# A nanobody against a Methanolacinia prolyl isomerase

The target is a peptidyl-prolyl cis-trans isomerase from Methanolacinia, or possibly one domain of it. The site considered here spans several strands, the loops around them and short stretches of helix.

Target sequence: MTIVEKGDTVKVRFSSRTSEGIPFESPEEGETETVTIGEGKINPEFEDALTGMSPGEKKTVELPCEKAYGKCRKTLVLRLKRKKLDLAEEPEPGKYLKISLDGKQAGFVKVLKVAGSYIVVDANHPMAGEDMVYELEIVDIISKGDSD

Starting nanobody: QVQLQESGGGLVQAGGSLRLSCAASGGSFSNYDLAWFRQAPGKAREFAAGINWNGSLTDYEDSVKGRFTISRDNAKNTMYLQMNSLKPEDTAVYYCAARWAGSLLTLRKESKYDYWGKGTQVTVSS

In silico complex, binder last:
């Protein structure tokens, strides 16, 4: 049985979700990623997980938020008065928008809540604070590494 | 929305070097995966180099590996592409691209990048 070894180029089906099951990255039907193992081209956690797998094998990798995108910081969840903002577009919960506060660029944030006179926004990295679950499948070993 | 502006392109002789810069406005690069794509005359746009949001992952198209170096300076909100040992086949319009960080597997998929610069011309004469 051929297994994935360092230096191999493989087709991987890769998906991710939060530990609560909310999908983040999902491949379309038949979509794969072609990657070469062992050159720092992908996250080391996934290189270790993929090494030794066989075509058709599936593996679940769980990363705590500290090893994924970091912890969520409460100081980056802001309650902002709408009259003090220079909004480029109408805010909607769950959407990202650009904001400015008192003439200073506050950046690109996710709207959490819209209430008449204020909005609650999240300026954290989109996946901050999320423990992540990754589903990996080796679809094919395209080529073996050129060690000789 | 992050707005991207490339600079540093121009005409250079084969074997020469150029350093491209991509500056962001309207937001911080610190939450974004970044890449350089290039489009040669008469060809489709293709991945050249990429760097993830915290710099722990870099990737290069095989034809530029060892010659190009991507880097980022989040404090200056700028990404760079150092291009050494340039060849005529490196002639292309180079585009800066950004996406919210959200995939750990690959930086190469053009369709995943939501924000693009207007491009800067690099011409390498023989």
């Amino acid at each position: 049985m051929t297994i994935v070894e360092k230096g191999d180029t493989v087709k991987v089906r890769f998906s991710s979700r939060t530990s609560e099951g909310i999908p983040f990255e999902s491949p379309e039907e038949g979509e794969t990623e072609t990657v070469t193992i062992g050159e720092g081209k992908i996250n080391p956690e996934f290189e270790d997980a993929l090494t030794g797998m066989s075509p058709g094998e599936k593996k679940t990798v769980e990363l705590p938020c500290e090893k994924a995108y970091g912890k969520c910081r409460k100081t980056l969840v802001l309650r902002l008065k709408r009259k003090k903002l220079d909004l480029a577009e109408e805010p909607e919960p769950g959407k990202y928008l650009k904001i400015s506060l008192d003439g200073k660029q506050a950046g690109f944030v996710k709207v959490l809540k819209v209430a008449g006179s204020y909005i609650v926004v999240d300026a954290n990295h989109p996946m901050a604070g999320e423990d992540m679950v990754y589903e990996l499948e080796i679809v094919d070993i395209i080529s073996k590494g050129d060690s000789d | 929305q992050v707005q991207l502006q490339e600079s540093g392109g121009g005409l250079v002789q084969a074997g020469g070097s150029l350093r491209l810069s991509c500056a962001a406005s309207g937001g911080s690069f610190s939450n974004y995966d970044l890449a350089w794509f290039r489009q040669a005359p008469g060809k489709a746009r293709e991945f050249a180099a990429g760097i993830n949001w915290n710099g722990s992952l870099t990737d290069y198209e095989d034809s530029v590996k060892g010659r190009f170096t991507i880097s980022r300076d989040n404090a200056k909100n700028t990404m760079y592409l150092q291009m050494n040992s340039l060849k005529p086949e490196d002639t292309a319009v180079y585009y800066c691209a950004a996406r919210w960080a959200g995939s750990l597997l690959t930086l190469r998929k053009e369709s995943k990048y939501d924000y693009w610069g207007k491009g800067t011309q690099v011409t390498v004469s023989s």

All structures and outcomes here are computed, with binding predicted from a model's interface score and never measured. Numbering is sequential along each chain, not by an antibody scheme. The starting design, which has no reliable modelled placement on the target, is the current lead at the outset.

## CDR3 and the neighbouring loops

What happens on changing the binder's tyrosine 115 to arginine? The score is essentially unchanged, and the starting design remains the current lead. With either side chain at this CDR3 position the nanobody has no reliable placement, so there are no contacts to compare.

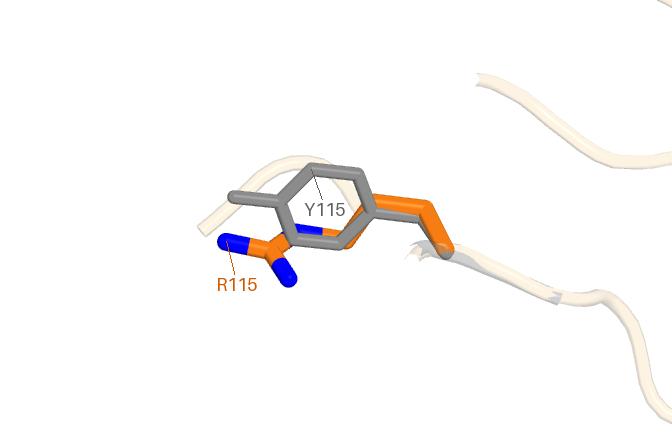
Tyrosine 115 to arginine, with the old binder laid onto the new pose, the old side chain gray and the new one orange; target residues, blue in these close-ups, are too distant to be drawn. These views use one predicted model apiece and draw its polar contacts as dashes; the description keeps to bonds found in a majority of the models.

What about glycine 102 to serine, leucine 105 to tyrosine and lysine 109 to arginine, all in CDR3? This variant is predicted to strengthen binding and becomes the current lead. A definite pose appears, in which Ser102 hydrogen-bonds to the target's Glu25, while Tyr105 hydrogen-bonds to Glu31 and lies against Glu33. Arg109 forms salt bridges with Glu31 and Glu33 and a hydrogen bond to the Thr32 backbone. Hydrogen-bond donors and positive charge suit this acidic patch, though no one replacement can be credited.

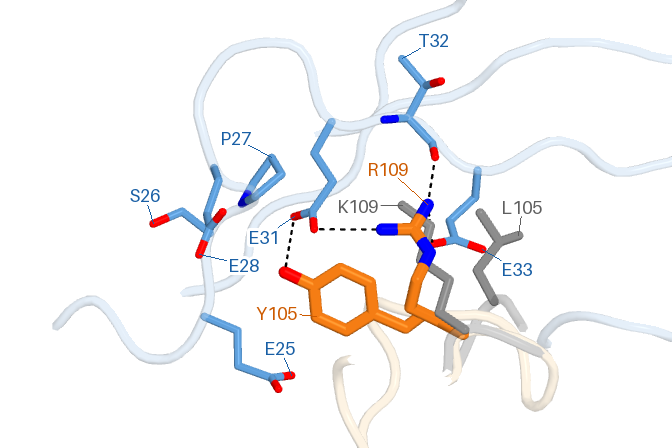
Leucine 105 to tyrosine and lysine 109 to arginine near target Glu25, Glu31, Thr32 and Glu33, with the old binder laid onto the new pose.

How does the design fare with leucine 57 to threonine, alanine 101 to valine, serine 103 to phenylalanine and tyrosine 105 to lysine? It is inferior by the score and is dropped. The pose becomes unreliable. In the current lead, CDR2's Leu57 touches the target's Ile42, Ala101 touches Tyr69, and Ser103 sits against Phe46 while hydrogen-bonding to Tyr69 and Tyr134. Phenylalanine may be too bulky for that space, but the other replacements could also be responsible.

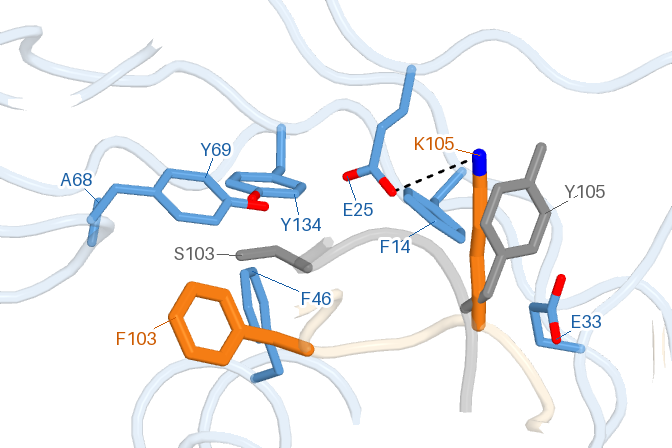
Serine 103 to phenylalanine and tyrosine 105 to lysine, with target Phe14, Glu33, Phe46, Tyr69 and Tyr134.

What does glycine 26 to glutamate do in CDR1? It leaves the score about level and is not kept. Glycine only grazes the target's Lys104, Gln105 and Ala106, and glutamate finds no lasting partner. The binder's Tyr115 picks up contact with target Ala106 and Gly107, to no net effect.

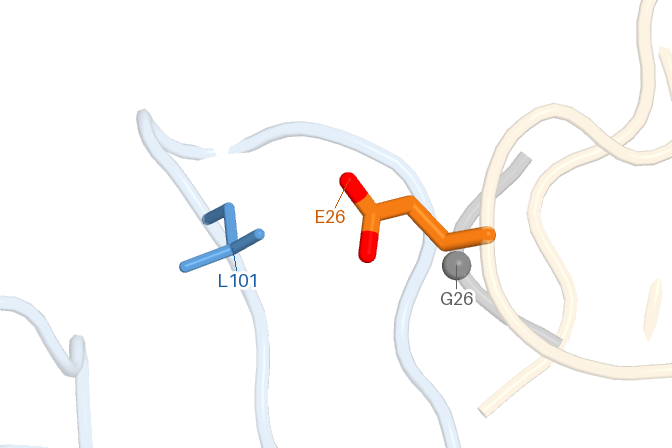
Glycine 26 to glutamate near target Leu101, with the old binder laid onto the new pose.

And alanine 101 to glutamine with arginine 109 to leucine? Predicted binding holds steady, so the current lead stays. Gln101 keeps the backbone hydrogen bond to the target's His125 and now also rests against that residue. Leu109 still touches Glu31 and Glu33 but gives up the salt bridges. Either those bridges are dispensable or other gains offset them, such as the binder's Leu104 reaching target Phe46.

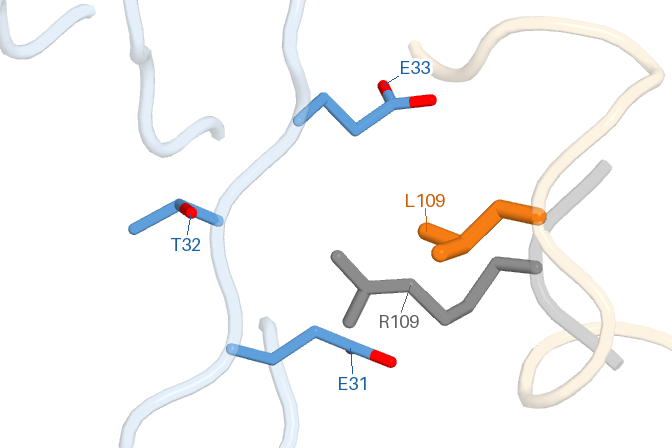
Arginine 109 to leucine beside target Glu31, Thr32 and Glu33.

## The middle of CDR3 and its surroundings

What follows from serine 56 to threonine and serine 103 to leucine? The score hardly moves, and neither is adopted here. CDR2 position 56 makes no sustained contact in either form. Leu103 gives up serine's side-chain hydrogen bonds but nestles among the target's Phe46, Ala68, Tyr69 and Tyr134, apparently an even trade.

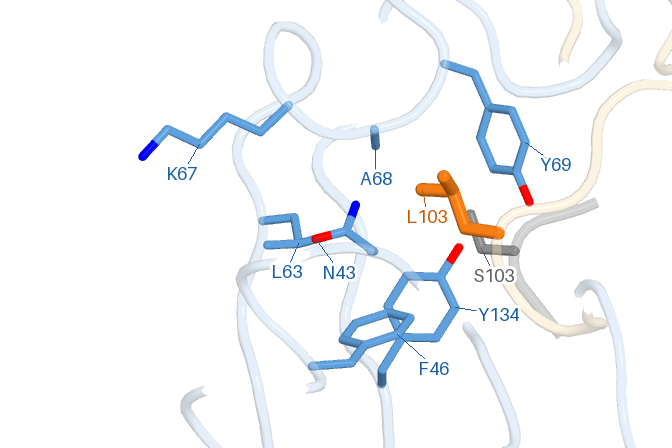
Serine 103 to leucine among target Phe46, Ala68, Tyr69 and Tyr134.

What if serine 103 to leucine is paired with leucine 104 to phenylalanine? The pair is superior by the score and gives the new current lead. Leu103 sits as in the previous variant. Leu104 lay along the target's Phe14, Ser15, Glu25 and Ser26, whereas Phe104 reaches a hydrophobic pocket of Val12, Phe14, Phe46 and Leu136, beside Glu33. Since Leu103 brought no gain in the previous variant, the ring's fit is the likelier cause, perhaps with leucine's help.

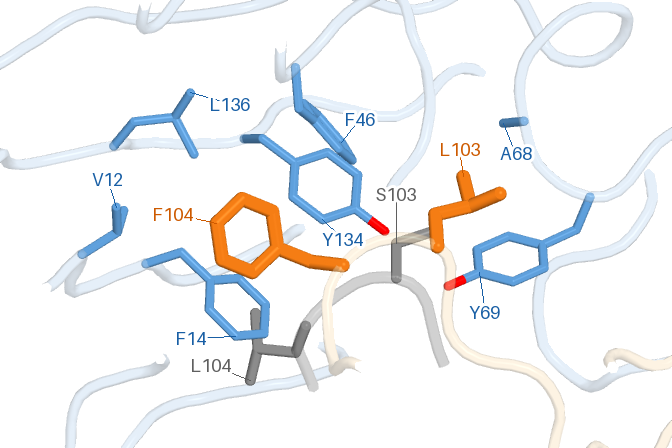
Leucine 104 to phenylalanine and serine 103 to leucine, with target Val12, Phe14, Phe46, Tyr69, Tyr134 and Leu136.

Where do glycine 26 to serine, tyrosine 32 to aspartate, aspartate 59 to asparagine and phenylalanine 104 to tyrosine take the design? They are predicted to weaken binding greatly and are discarded. No dependable pose remains. The binder's Gly26 and Tyr32 only skimmed the target, but Asp59 in CDR2 had a salt bridge with target Lys41, which neutral asparagine cannot form. Tyrosine's hydroxyl may also fit poorly in the Phe104 pocket, though these effects cannot be separated.

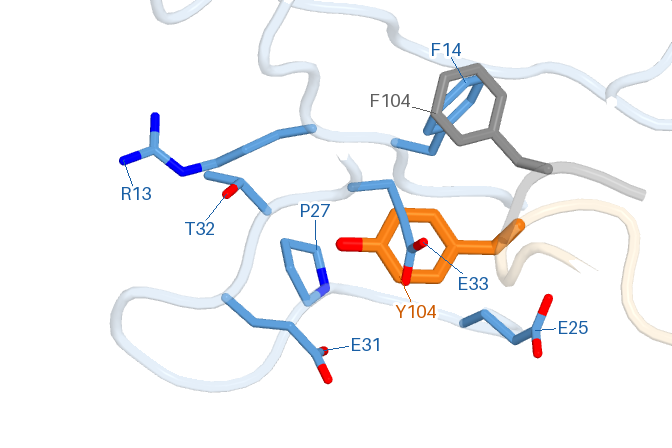
Phenylalanine 104 to tyrosine, with target Phe14, Glu25, Pro27, Glu31 and Glu33.

What comes of leucine 103 to threonine with tyrosine 105 to leucine? The score shows no real difference, and the current lead stands. Thr103 loses contact with the target's Phe46 but hydrogen-bonds to Tyr134, again suggesting that a small polar side chain can stand in for leucine. Leu105 keeps tyrosine's contact with Phe14 and Glu33, though not with Glu25.

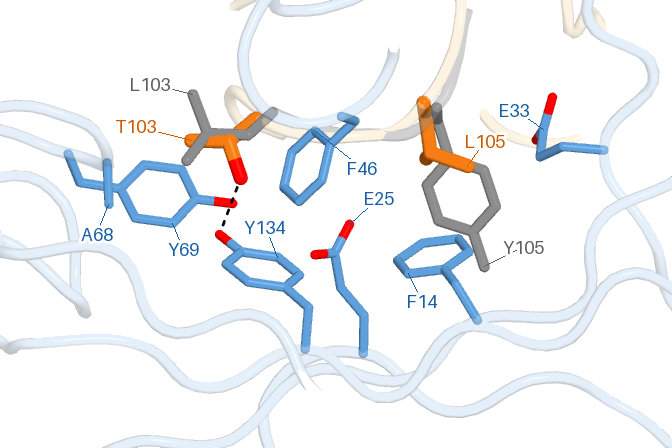
Leucine 103 to threonine and tyrosine 105 to leucine, with target Phe14, Glu33, Phe46, Tyr69 and Tyr134.

How does tryptophan 100 to leucine compare? This single CDR3 replacement is predicted to strengthen binding and is carried forward. Tryptophan leaned on the target's Tyr96 and Pro126, while leucine fits against Phe24, His125 and Pro126. The binder's Asn31 also gains a hydrogen bond to the His125 backbone, and its Trp53 regains contact with target Tyr69. The smaller side chain probably lets the neighbouring loops settle closer.

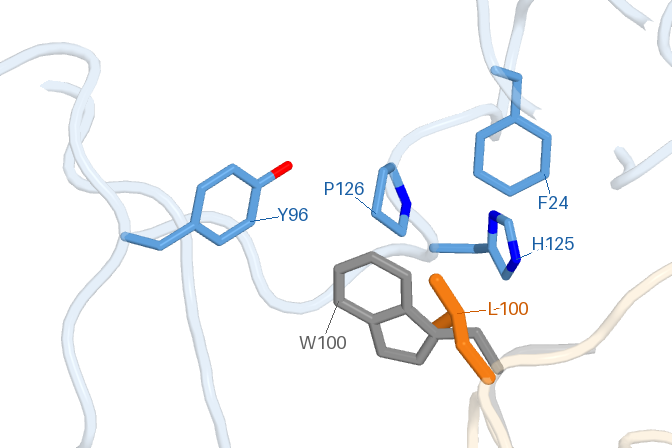
Tryptophan 100 to leucine, with target Phe24, Tyr96, His125 and Pro126.

## The CDR1 and CDR2 flanks alongside CDR3

What is the effect of serine 28 to phenylalanine, asparagine 31 to phenylalanine, aspartate 59 to leucine and arginine 109 to tyrosine? The variant scores on a par with the current lead and is set aside. The pose shifts, and the new CDR1 rings cover the target's Phe108, Val109 and Ala123 to His125. Meanwhile, Asn31's hydrogen bonds and the salt bridges of Asp59 and Arg109 disappear, although Tyr109 hydrogen-bonds to target Glu33. Added nonpolar contact seems to balance the polar losses.

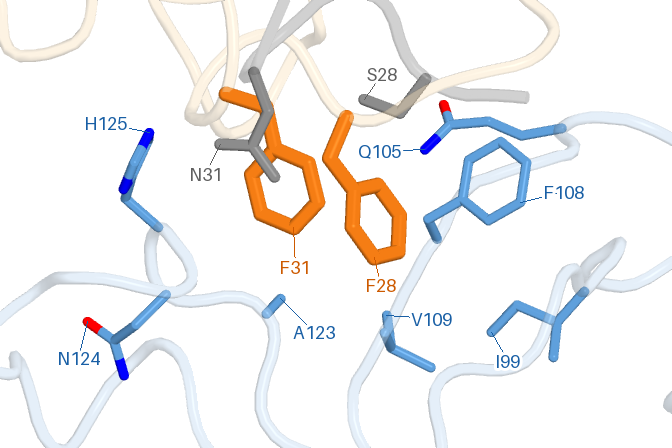
Asparagine 31 to phenylalanine and serine 28 to phenylalanine, with target Phe108, Val109, Ala123, Asn124 and His125.

What about glycine 26 to valine, leucine 103 to alanine and phenylalanine 104 to tyrosine? The result is far inferior by the score and goes no further. Val26 touches the target's Ala106, and Ala103 covers less than leucine did. Tyr104 lies against Phe14 and Glu25, having lost Val12, Phe46 and Leu136. This withdrawal from the pocket is a plausible cause, and both variants with Tyr104 fare badly, but neither isolates it.

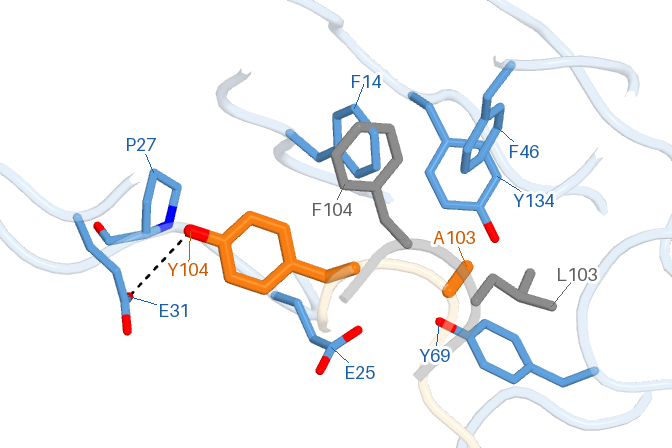
Phenylalanine 104 to tyrosine and leucine 103 to alanine, with target Phe14, Glu25, Phe46, Tyr69 and Tyr134.

How do serine 28 to threonine, tryptophan 53 to phenylalanine, leucine 57 to isoleucine and arginine 108 to serine perform? Together they are superior by the score, and all enter the current lead. Thr28 meets the target's Leu76, where serine only brushed Ala106. Phe53 keeps tryptophan's contact with Tyr69, and Ile57 touches Ile42 as well as Lys41. Binder position 108 has no stable partner either way. A closer fit along the flanks may explain the gain, which belongs to the group.

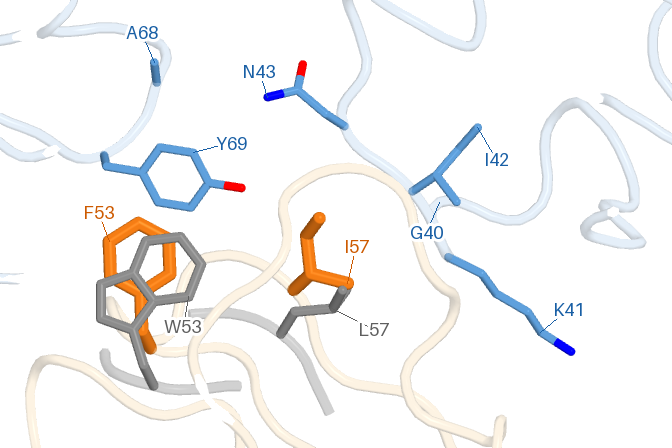
Leucine 57 to isoleucine and tryptophan 53 to phenylalanine, with target Lys41, Ile42 and Tyr69.

What happens with glycine 26 to valine, asparagine 31 to aspartate and leucine 103 to glycine? Predicted binding weakens sharply, and the variant is dropped. Val26 loses glycine's backbone hydrogen bond to the target's Gln105, and Asp31 bonds to the backbone of His125 but no longer Ala123. Gly103 makes only backbone hydrogen bonds, leaving the space by Phe46 and Tyr134 unfilled. That gap could be costly, though Val26 also appeared in an earlier steep decline.

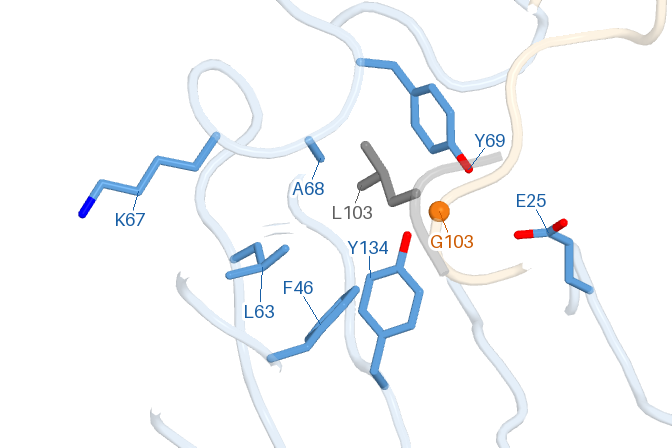
Leucine 103 to glycine, with target Glu25, Phe46, Ala68, Tyr69 and Tyr134.

And asparagine 31 to histidine with phenylalanine 53 to methionine? The pair is inferior by the score, so the current lead is retained. His31 touches the target's Leu76, Asn124 and His125 but lacks asparagine's hydrogen bonds. Met53 still meets Tyr69, without a ring to set against it. Either could matter, although Asn31's bonds were lost without net cost in the variant carrying Phe31.

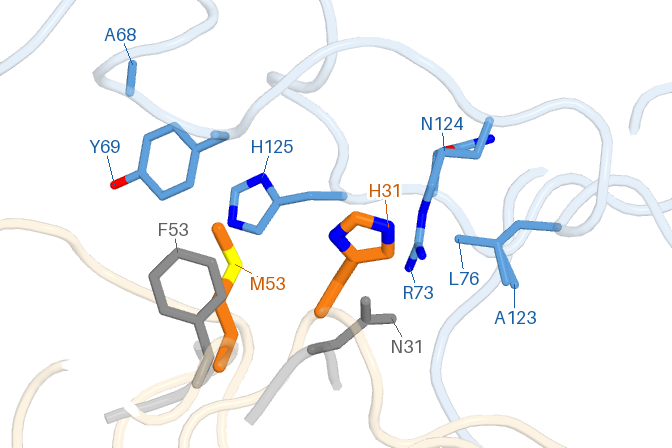
Asparagine 31 to histidine and phenylalanine 53 to methionine, with target Tyr69, Leu76, Ala123, Asn124 and His125.

What results from glycine 26 to leucine, leucine 100 to tryptophan and tyrosine 105 to asparagine? These replacements are predicted to weaken binding and are not kept. Leu26 moves its backbone hydrogen bond from the target's Gln105 to Ala106, and Asn105 bonds to Glu33 in place of Glu31. Trp100 loses contact with Phe24. The earlier single replacement at position 100 makes tryptophan a likely contributor.

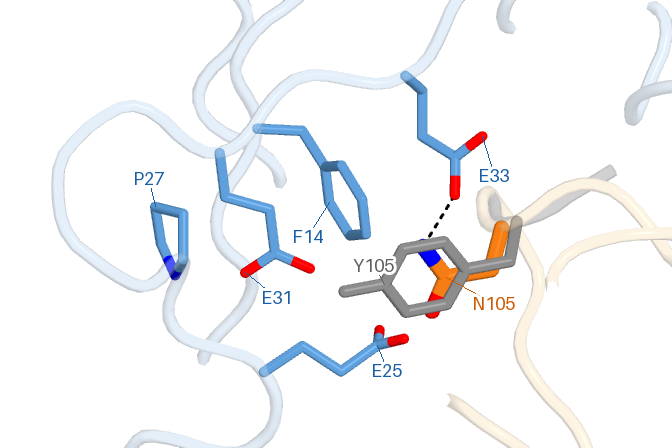
Tyrosine 105 to asparagine, with target Phe14, Glu31 and Glu33.

What do threonine 28 to isoleucine, serine 102 to tyrosine, phenylalanine 104 to histidine and lysine 112 to arginine bring? The score stays much the same, as does the current lead. Ile28 adds contact with the target's Ala123, and Tyr102 exchanges a hydrogen bond for contact with Phe24 and Glu25. CDR3's Arg112 forms salt bridges with Glu33 as well as Glu31. His104 leaves the depth of the pocket to lie by Phe14 and Tyr134 and hydrogen-bond to the Glu25 backbone. Leaving the pocket is therefore not always costly, perhaps because other contacts compensate.

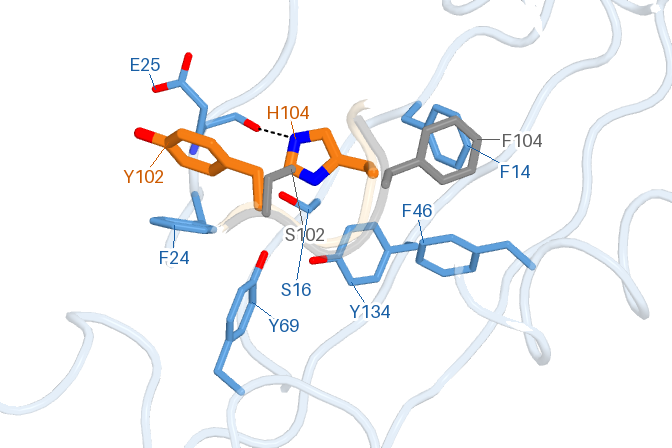
Phenylalanine 104 to histidine and serine 102 to tyrosine, with target Phe14, Phe24, Glu25 and Tyr134.

## The whole interface

The best design overall is the variant that introduced Thr28, Phe53, Ile57 and Ser108. It also carries Leu100, Ser102, Leu103, Phe104, Tyr105 and Arg109. It is far superior to the start by the score, and its modelled interface is confident.

Final nanobody: QVQLQESGGGLVQAGGSLRLSCAASGGTFSNYDLAWFRQAPGKAREFAAGINFNGSITDYEDSVKGRFTISRDNAKNTMYLQMNSLKPEDTAVYYCAARLASLFYTLSRESKYDYWGKGTQVTVSS

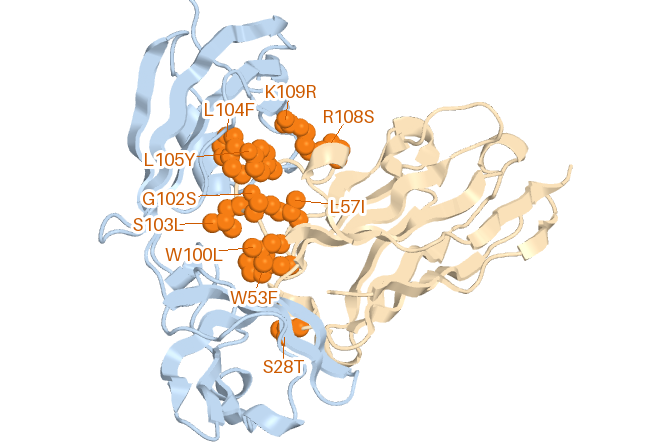
The final complex, with the target pale blue, the binder pale orange and the side chains that differ from the start as orange spheres.

The predictions favor a CDR3 that carries hydrophobic side chains of the right size. Phenylalanine at binder position 104 fills the pocket of target Val12, Phe14, Phe46 and Leu136. Leucine at 103 fits by target Tyr69 and Tyr134, with serine or threonine as apparent alternatives. At 100, leucine is preferred to tryptophan against target Phe24, His125 and Pro126.

Around this core, they favor hydrogen-bond donors and positive charges (Ser102, Tyr105, Arg109 and Lys112) facing the target's Glu25, Glu31 and Glu33, though individual contacts there appear exchangeable. On the flanks, the binder's Thr28, Phe53 and Ile57 meet target Leu76, Tyr69 and Ile42, respectively. Its Asn31 bonds to the backbone of target Ala123 and His125, and its Asp59 pairs with target Lys41.

Besides tryptophan at 100, the binder residues to avoid are tyrosine at 104, glycine, alanine or phenylalanine at 103, and valine or leucine at 26. Each of these appears only in variants predicted to bind more weakly, but always alongside other replacements, so those warnings are provisional.